Q: The target is a signal transduction histidine kinase dimerisation/phosphoacceptor domain-containing protein from a Gemmatimonadaceae bacterium.

Target sequence: MVDSRNDESAGDCEERIAKFQQLAARLQHDINSPLTALLAEAQMLALDERLPEVHSADVEQIVELARRVAAVVRELDSLRGEVAPA

Starting nanobody: QVQLVESGGGLVQAGGSLRLSCTASGRTDSIIAVAWFRQAPGKERDRVSAIIFVNSRTWYHDSVKGRFTISRDNAKNTVYLQMNSLKPEDTAVYYCAALALENGLLDNLVWYWGQGTQVTVSS

The two are predicted to dock like this:
């Protein structure tokens, strides 16, 4: 007996999984774009000979924090990268 | 791995113009920013200009603002430095440097350097 509330099929489950994977990819792109600019700006500042040495540690901390965010966002690769996008 | 080759240097009279090119090869899709540096004999290397690829933001040293323009041709994997109103104090070896992702990872960035091109501005 088929329950009308559970009218979903294996195809419906596959479609929902694909939608979650598409959302994960979009979020990664939306976060990684400004994060790329942040890292580039910080690295360019770190190379500027006019940066006072007292602030070099602050720039390095900004870079490290941005790298940690990138690593967290990359965890979404493991959730989506094992299945081809729908 | 990224390789950079500068070109377009030479001898020019004061007030003249040159356009430098920095052409990238190898993992060019990994590059996120390019900067131009210059070094005159007996002087430290100065950052002249830079461009960040994702947002096309540019930066210029105060001594070159309004005279130099950095631009990018993504199809040719080339960054240009248009140098106008050149002065004898612009005489230097000009280097390009690229900031690139190692293995596509934002948490692993590496700088690559070209070999340099001579610019000589005579009075």

A: All structures and binding outcomes here are computed predictions, not measurements.

Q: Numbering each chain sequentially, the first step is p.Ile32Ser + p.Leu106Trp in the binder. Ile32 in CDR1 touches target Thr36, and Leu106 in CDR3 nestles among target Asn32, Leu35, Thr36, Leu39 and Ala70. What happens?

A: The variant scores far below the starting design, which remains the parent. No reliable pose emerges. Tryptophan may be too bulky for leucine's niche, though either substitution could be responsible.

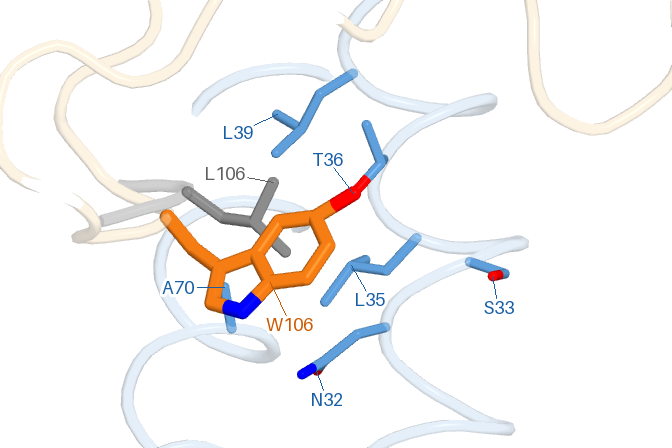
Binder p.Leu106Trp, old side chain gray and new orange, with target Asn32, Leu35, Thr36, Leu39 and Ala70 in blue. The close-ups each come from a single predicted structure, whose polar contacts are dashed; a bond that most other predictions lack is treated as absent in the text.

Q: What about p.Val34Met + p.Leu109Val? Val34 in CDR1 grazes target Met44, while Leu109 in CDR3 rests on target Leu39 and Gln43.

A: The modelled interface is about as good, and the parent stays. Met34 also only grazes target Met44, and Val109 keeps target Gln43 but loses Leu39, suggesting that this contact matters little.

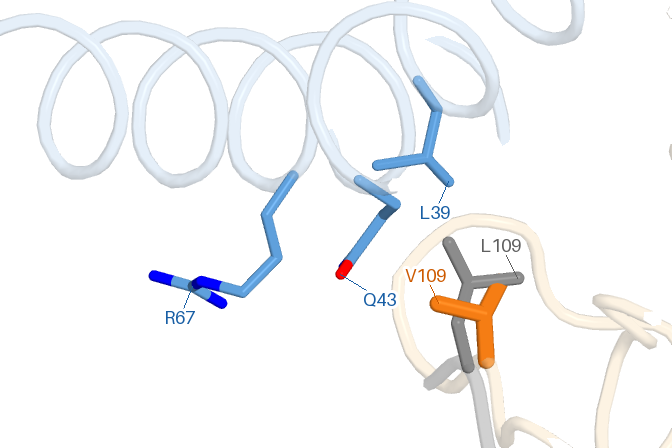
Binder p.Leu109Val beside target Leu39, Gln43 and Arg67.

Q: Next is p.Trp59Phe + p.Asp107Glu. Trp59 in CDR2 brushes target Arg50. Asp107 in CDR3 lies against target Arg67, with a backbone hydrogen bond, and forms a salt bridge with Arg74.

A: The modelled interface improves, making this the parent. Phe59 meets target Met44. Glu107 loses the backbone bond but keeps both target arginines and adds Ala71. Its longer acidic side chain may fit this basic patch better, although its contribution is not isolated.

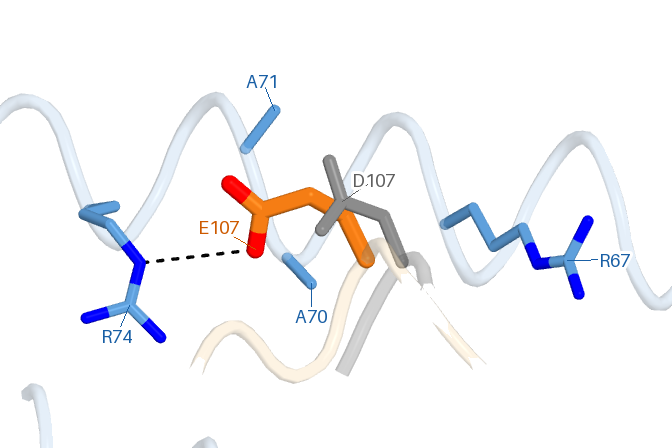
Binder p.Asp107Glu near target Arg67, Ala71 and Arg74.

Q: And p.Ser30Asn + p.Leu109Thr? Ser30 in CDR1 has no lasting target contact, and Leu109 now leans on target Leu39.

A: The pair is expected to help and is carried forward. Asn30 stays unengaged, while Thr109 hydrogen-bonds to target Gln43 and Arg67. A small hydroxyl-bearing side chain probably suits these polar neighbours better than leucine.

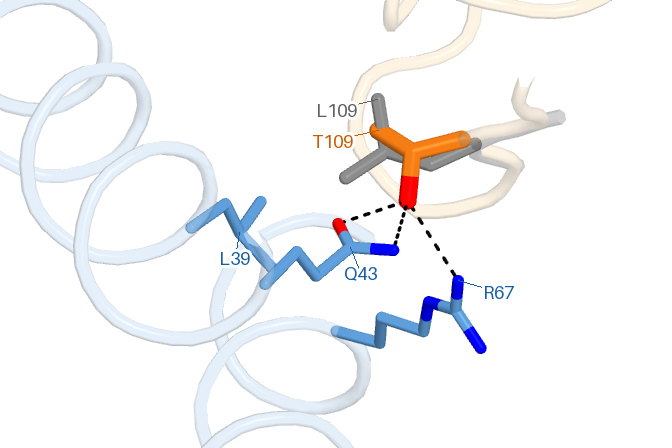
Binder p.Leu109Thr with target Leu39, Gln43 and Arg67.

Q: How does p.Asn55Phe + p.Leu99Met fare? Asn55 in CDR2 skims target Ala37 and Glu41, and Leu99 in CDR3 sits against target Ala40 and Gln43.

A: It scores below the parent and is dropped. Phe55 covers target Ser33, Pro34 and Ala37, while Met99 trades target Gln43 for Leu39. Binder Arg47 also loses its hydrogen bond to the backbone of target Met44. The added packing may not repay these losses.

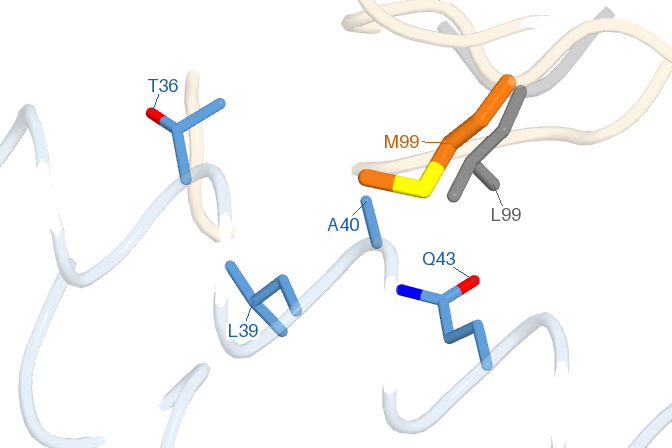
Binder p.Leu99Met beside target Leu39, Ala40 and Gln43.

Q: What of p.Leu99Val + p.Leu106Trp? Leu99 contacts target Ala40 and Gln43, and Leu106 fills its niche by target Leu35 and Leu39.

A: The modelled interface deteriorates sharply, so the parent stands. Val99 hardly reaches the target. Trp106 lies on target Ala71 and Arg74, while binder Leu105 takes over part of the niche. This rearrangement again suggests that tryptophan does not fit, though the shorter valine may contribute.

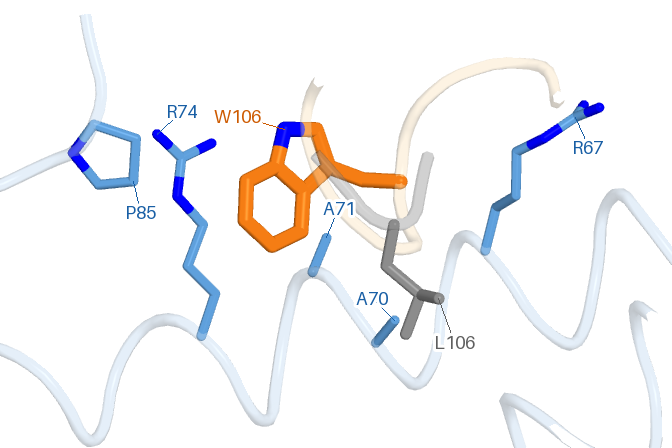
Binder p.Leu106Trp near target Ala71 and Arg74, with the old binder laid onto the new pose.

Q: Then comes p.Ala35Gln + p.Phe59Trp. Ala35 in CDR1 touches target Met44, and Phe59 now only brushes target Glu41.

A: This scores above the parent and replaces it. Gln35 still contacts target Met44, binder Ile52 joins it there, and the restored Trp59 skims target Asp48 and Arg50. Fuller packing around the methionine may be the reason, but neither substitution is isolated.

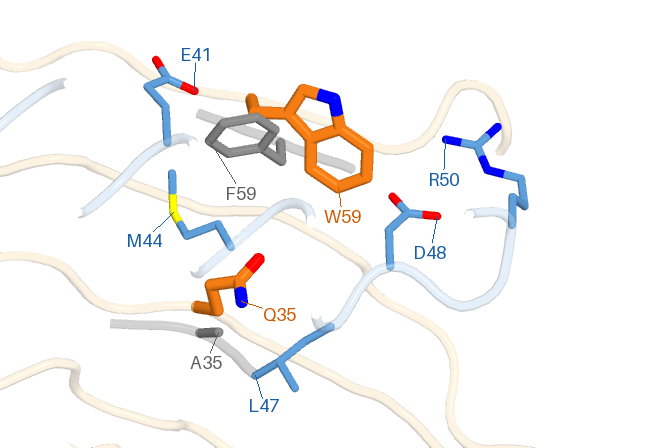
Binder p.Ala35Gln + p.Phe59Trp with target Glu41, Met44, Asp48 and Arg50.

Q: What follows from p.Gln35Ala + p.Glu107Asp? Gln35 rests on target Met44. Glu107 spans target Arg67, Ala71 and Arg74, with a backbone hydrogen bond to Arg67 and a salt bridge to Arg74.

A: The pair is predicted to destabilize the complex greatly and is discarded. Ala35 scarcely reaches target Met44. Asp107 keeps the salt bridge but loses the backbone bond and the packing against target Arg74. Side-chain length seems to matter at one or both positions.

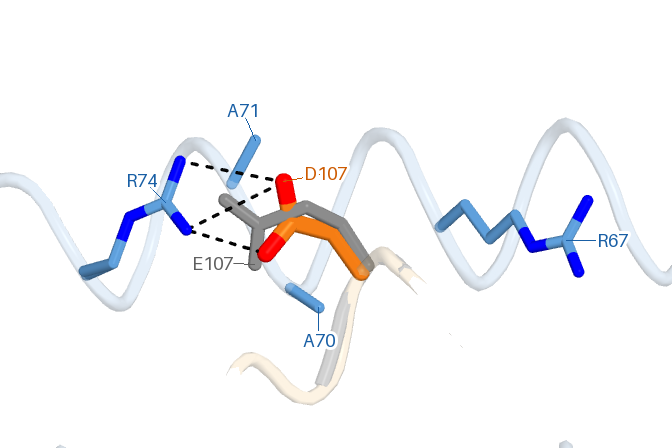
Binder p.Glu107Asp beside target Arg67, Ala71 and Arg74.

Q: And p.Leu99Met + p.Trp111Thr? Leu99 meets target Ala40 and Gln43, while Trp111 in CDR3 covers target Gln43, Met44 and Leu47.

A: It scores far below the parent, which is kept. Met99 contacts target Gln43 and Met44, Thr111 only grazes target Leu47, and binder framework residue Phe37 loses that leucine. Threonine probably cannot replace the broad surface of the indole ring.

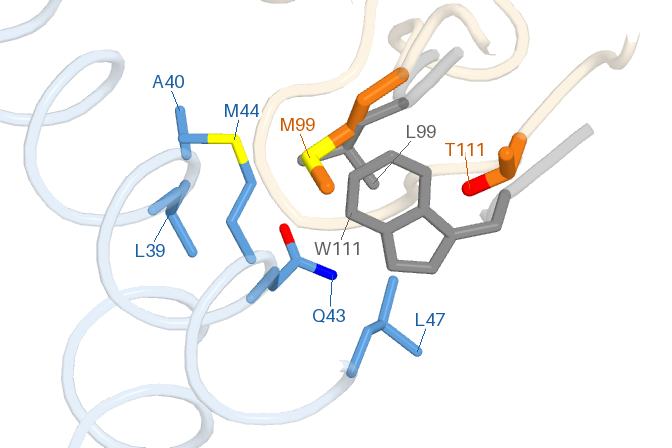
Binder p.Leu99Met + p.Trp111Thr with target Ala40, Gln43, Met44 and Leu47.

Q: In p.Arg57Pro + p.Leu99Lys, Arg57 of CDR2 starts with a salt bridge to target Glu41, and Leu99 lies on target Ala40 and Gln43. What is predicted?

A: These substitutions are expected to hurt badly, and neither is kept. There is no dependable pose to inspect. Proline removes the charge and may distort the backbone, while lysine may bury a charge where leucine fits.

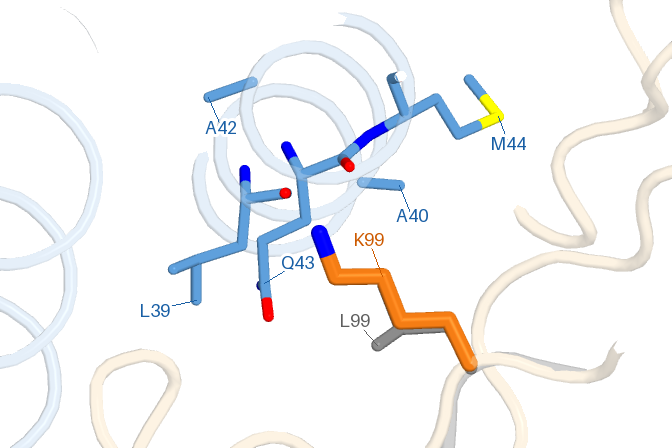
Binder p.Leu99Lys near target Ala40 and Gln43, with the variant laid onto the parent's pose.

Q: How about p.Arg57Asn + p.Glu107Phe? Arg57 pairs with target Glu41, and Glu107 with target Arg74 while touching Arg67 and Ala71.

A: The modelled interface deteriorates greatly, leaving the parent in place. Asn57 hydrogen-bonds to target Glu41, and Phe107 spreads over target Arg67, Ala70, Ala71 and Arg74. Both salt bridges are gone, and neutral contacts apparently do not compensate.

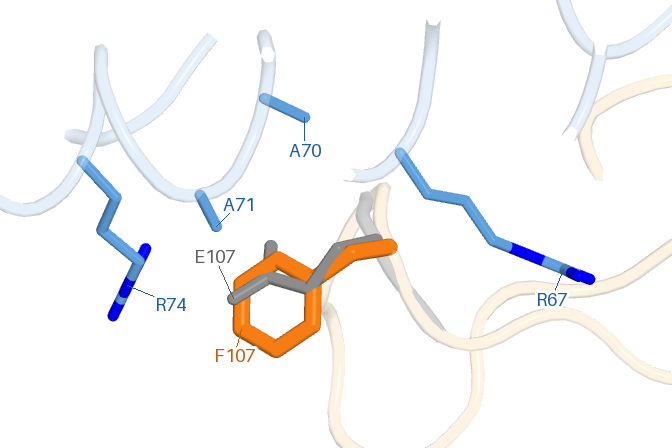
Binder p.Glu107Phe with target Arg67, Ala70, Ala71 and Arg74.

Q: What does p.Arg57Asn + p.Leu106Phe do? It alters the partner of target Glu41 and the leucine beside target Leu35 and Leu39.

A: It scores far below the parent and is set aside. Asn57 has no stable contact, and Phe106 stays in the niche but loses target Leu39. The missing salt bridge, a poorly fitting flat ring, or both could explain it.

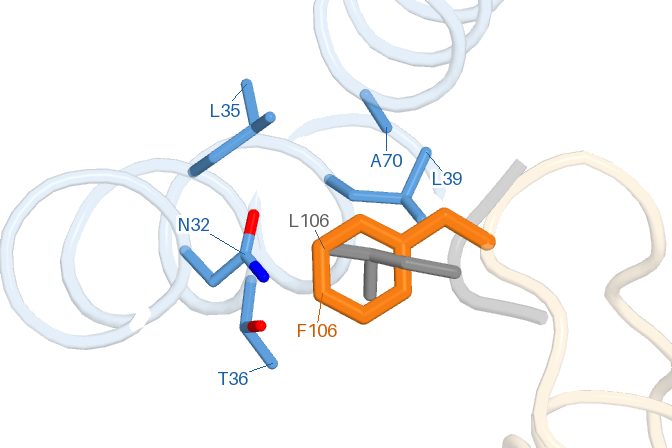
Binder p.Leu106Phe among target Asn32, Leu35, Thr36, Leu39 and Ala70.

Q: Next is p.Ile52Asp + p.Trp111Leu. Ile52 in CDR2 contacts target Ala40, Glu41 and Met44, and Trp111 lies across target Gln43, Met44 and Leu47.

A: This is predicted to destabilize the complex severely, so the parent stays. The pose is uncertain, but aspartate could repel target Glu41, and leucine offers less surface than tryptophan.

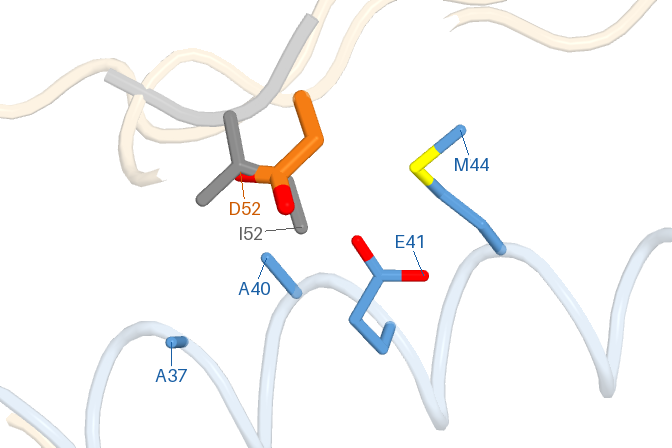
Binder p.Ile52Asp near target Ala40, Glu41 and Met44.

Q: And p.Ile52Met + p.Leu106Ser, with Ile52 on that same patch and Leu106 by target Leu35 and Leu39?

A: The pair is expected to hurt greatly and is dropped. Met52 keeps isoleucine's contacts and adds target Ala37. Ser106 sits by target Ala70 and Ala71 and hydrogen-bonds to Arg74, while binder Leu105 moves onto target Asn32 and Thr36. Serine is probably too small and polar for the niche.

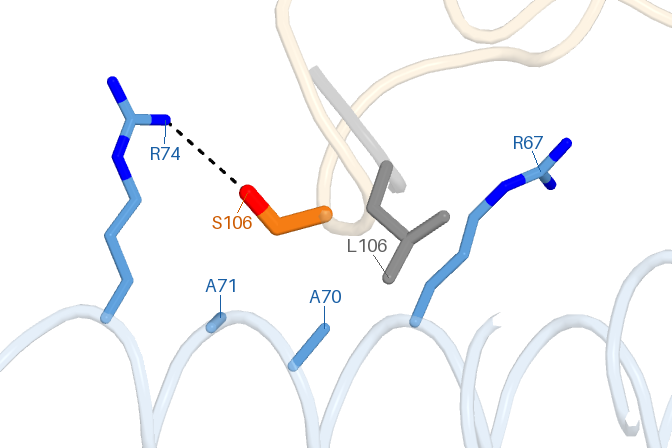
Binder p.Leu106Ser near target Ala70, Ala71 and Arg74, with the old binder laid onto the new pose.

Q: What about p.Ile52Ser + p.Leu106Tyr, starting from those same contacts?

A: It scores far below the parent, which carries on. Without a trustworthy pose, contacts cannot explain this. Serine may give up nonpolar packing, and tyrosine may crowd the niche.

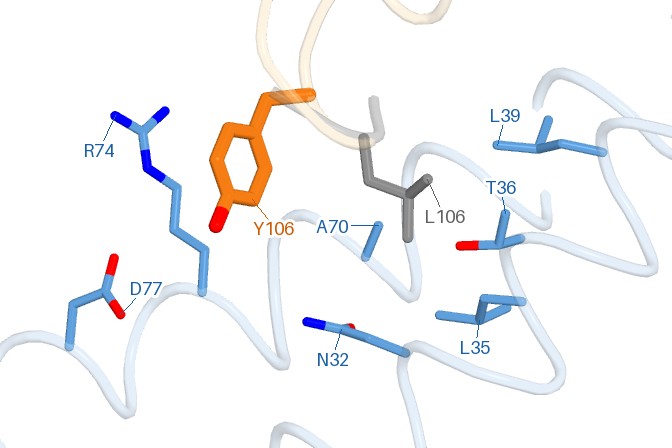
Binder p.Leu106Tyr with target Asn32, Leu35, Thr36, Leu39 and Ala70.

Q: How does p.Ala33Asn + p.Ala50Val turn out? Ala33 in CDR1 skims target Ala40 and Met44, and Ala50 in CDR2 touches that methionine.

A: The modelled interface deteriorates steeply, and both alanines stay. No pose is convincing, so crowding around target Met44 is only a guess.

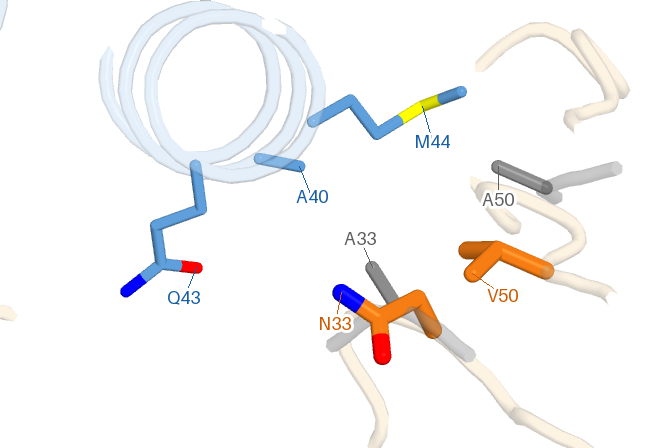
Binder p.Ala33Asn + p.Ala50Val beside target Ala40, Gln43 and Met44.

Q: And p.Asn55Arg + p.Thr109Ile? Asn55 brushes target Ala37, while Thr109 hydrogen-bonds to target Gln43 and Arg67.

A: The pair is predicted to destabilize the complex substantially and is not kept. Arg55 rests on target Ala37 and gains a salt bridge to Glu41, but Ile109 merely touches target Gln43. Losing threonine's hydrogen bonds plausibly outweighs the new charge pair.

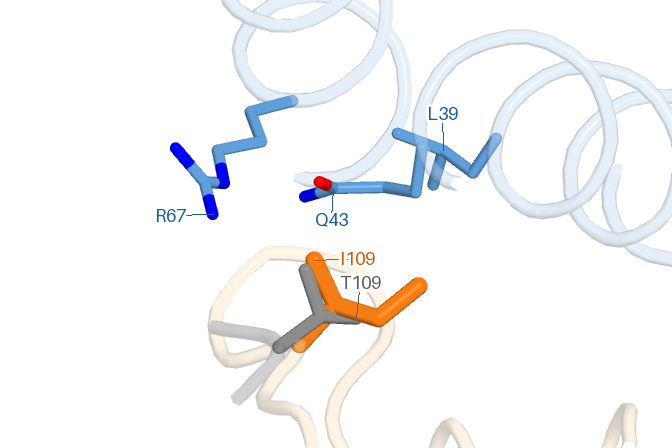
Binder p.Thr109Ile near target Leu39, Gln43 and Arg67.

Q: Which design is best overall?

A: The parent from the seventh step, which scores far above the start. It carries p.Ser30Asn + p.Ala35Gln + p.Asp107Glu + p.Leu109Thr, and its interface is predicted with confidence.

Final sequence: QVQLVESGGGLVQAGGSLRLSCTASGRTDNIIAVQWFRQAPGKERDRVSAIIFVNSRTWYHDSVKGRFTISRDNAKNTVYLQMNSLKPEDTAVYYCAALALENGLLENTVWYWGQGTQVTVSS

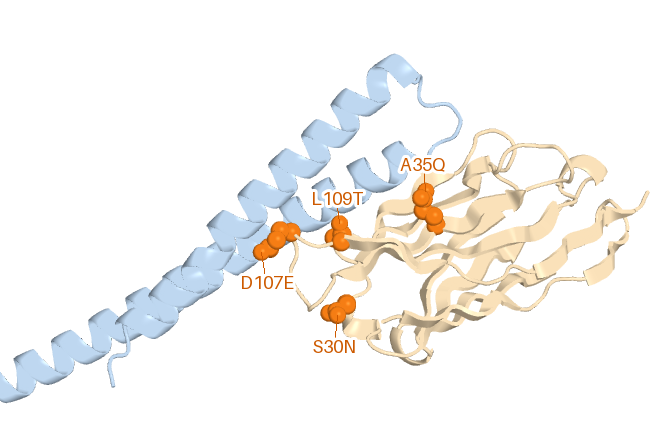
The whole final complex, target pale blue and binder pale orange, with side chains that differ from the start as orange spheres.

Q: What does this target want from a binder?

A: The predictions favor nonpolar packing along its helices: Leu106 in the niche by target Leu35 and Leu39, Leu99 on target Ala40 and Gln43, and Ile52, a small Ala50 and a broad Trp111 around target Met44, joined by Gln35. They also favor matched polar partners: a positive Arg57 for target Glu41, a long, acidic Glu107 for target Arg74, and a hydrogen-bonding Thr109 for target Gln43 and Arg67.

Because substitutions come in pairs, each preference is an inference. With that caution, the predictions disfavor aromatics or serine at binder position 106, small polar residues at 52, shrinking Trp111, enlarging Ala33 and Ala50 together, and giving up the charges at 57 and 107 or the hydroxyl at 109.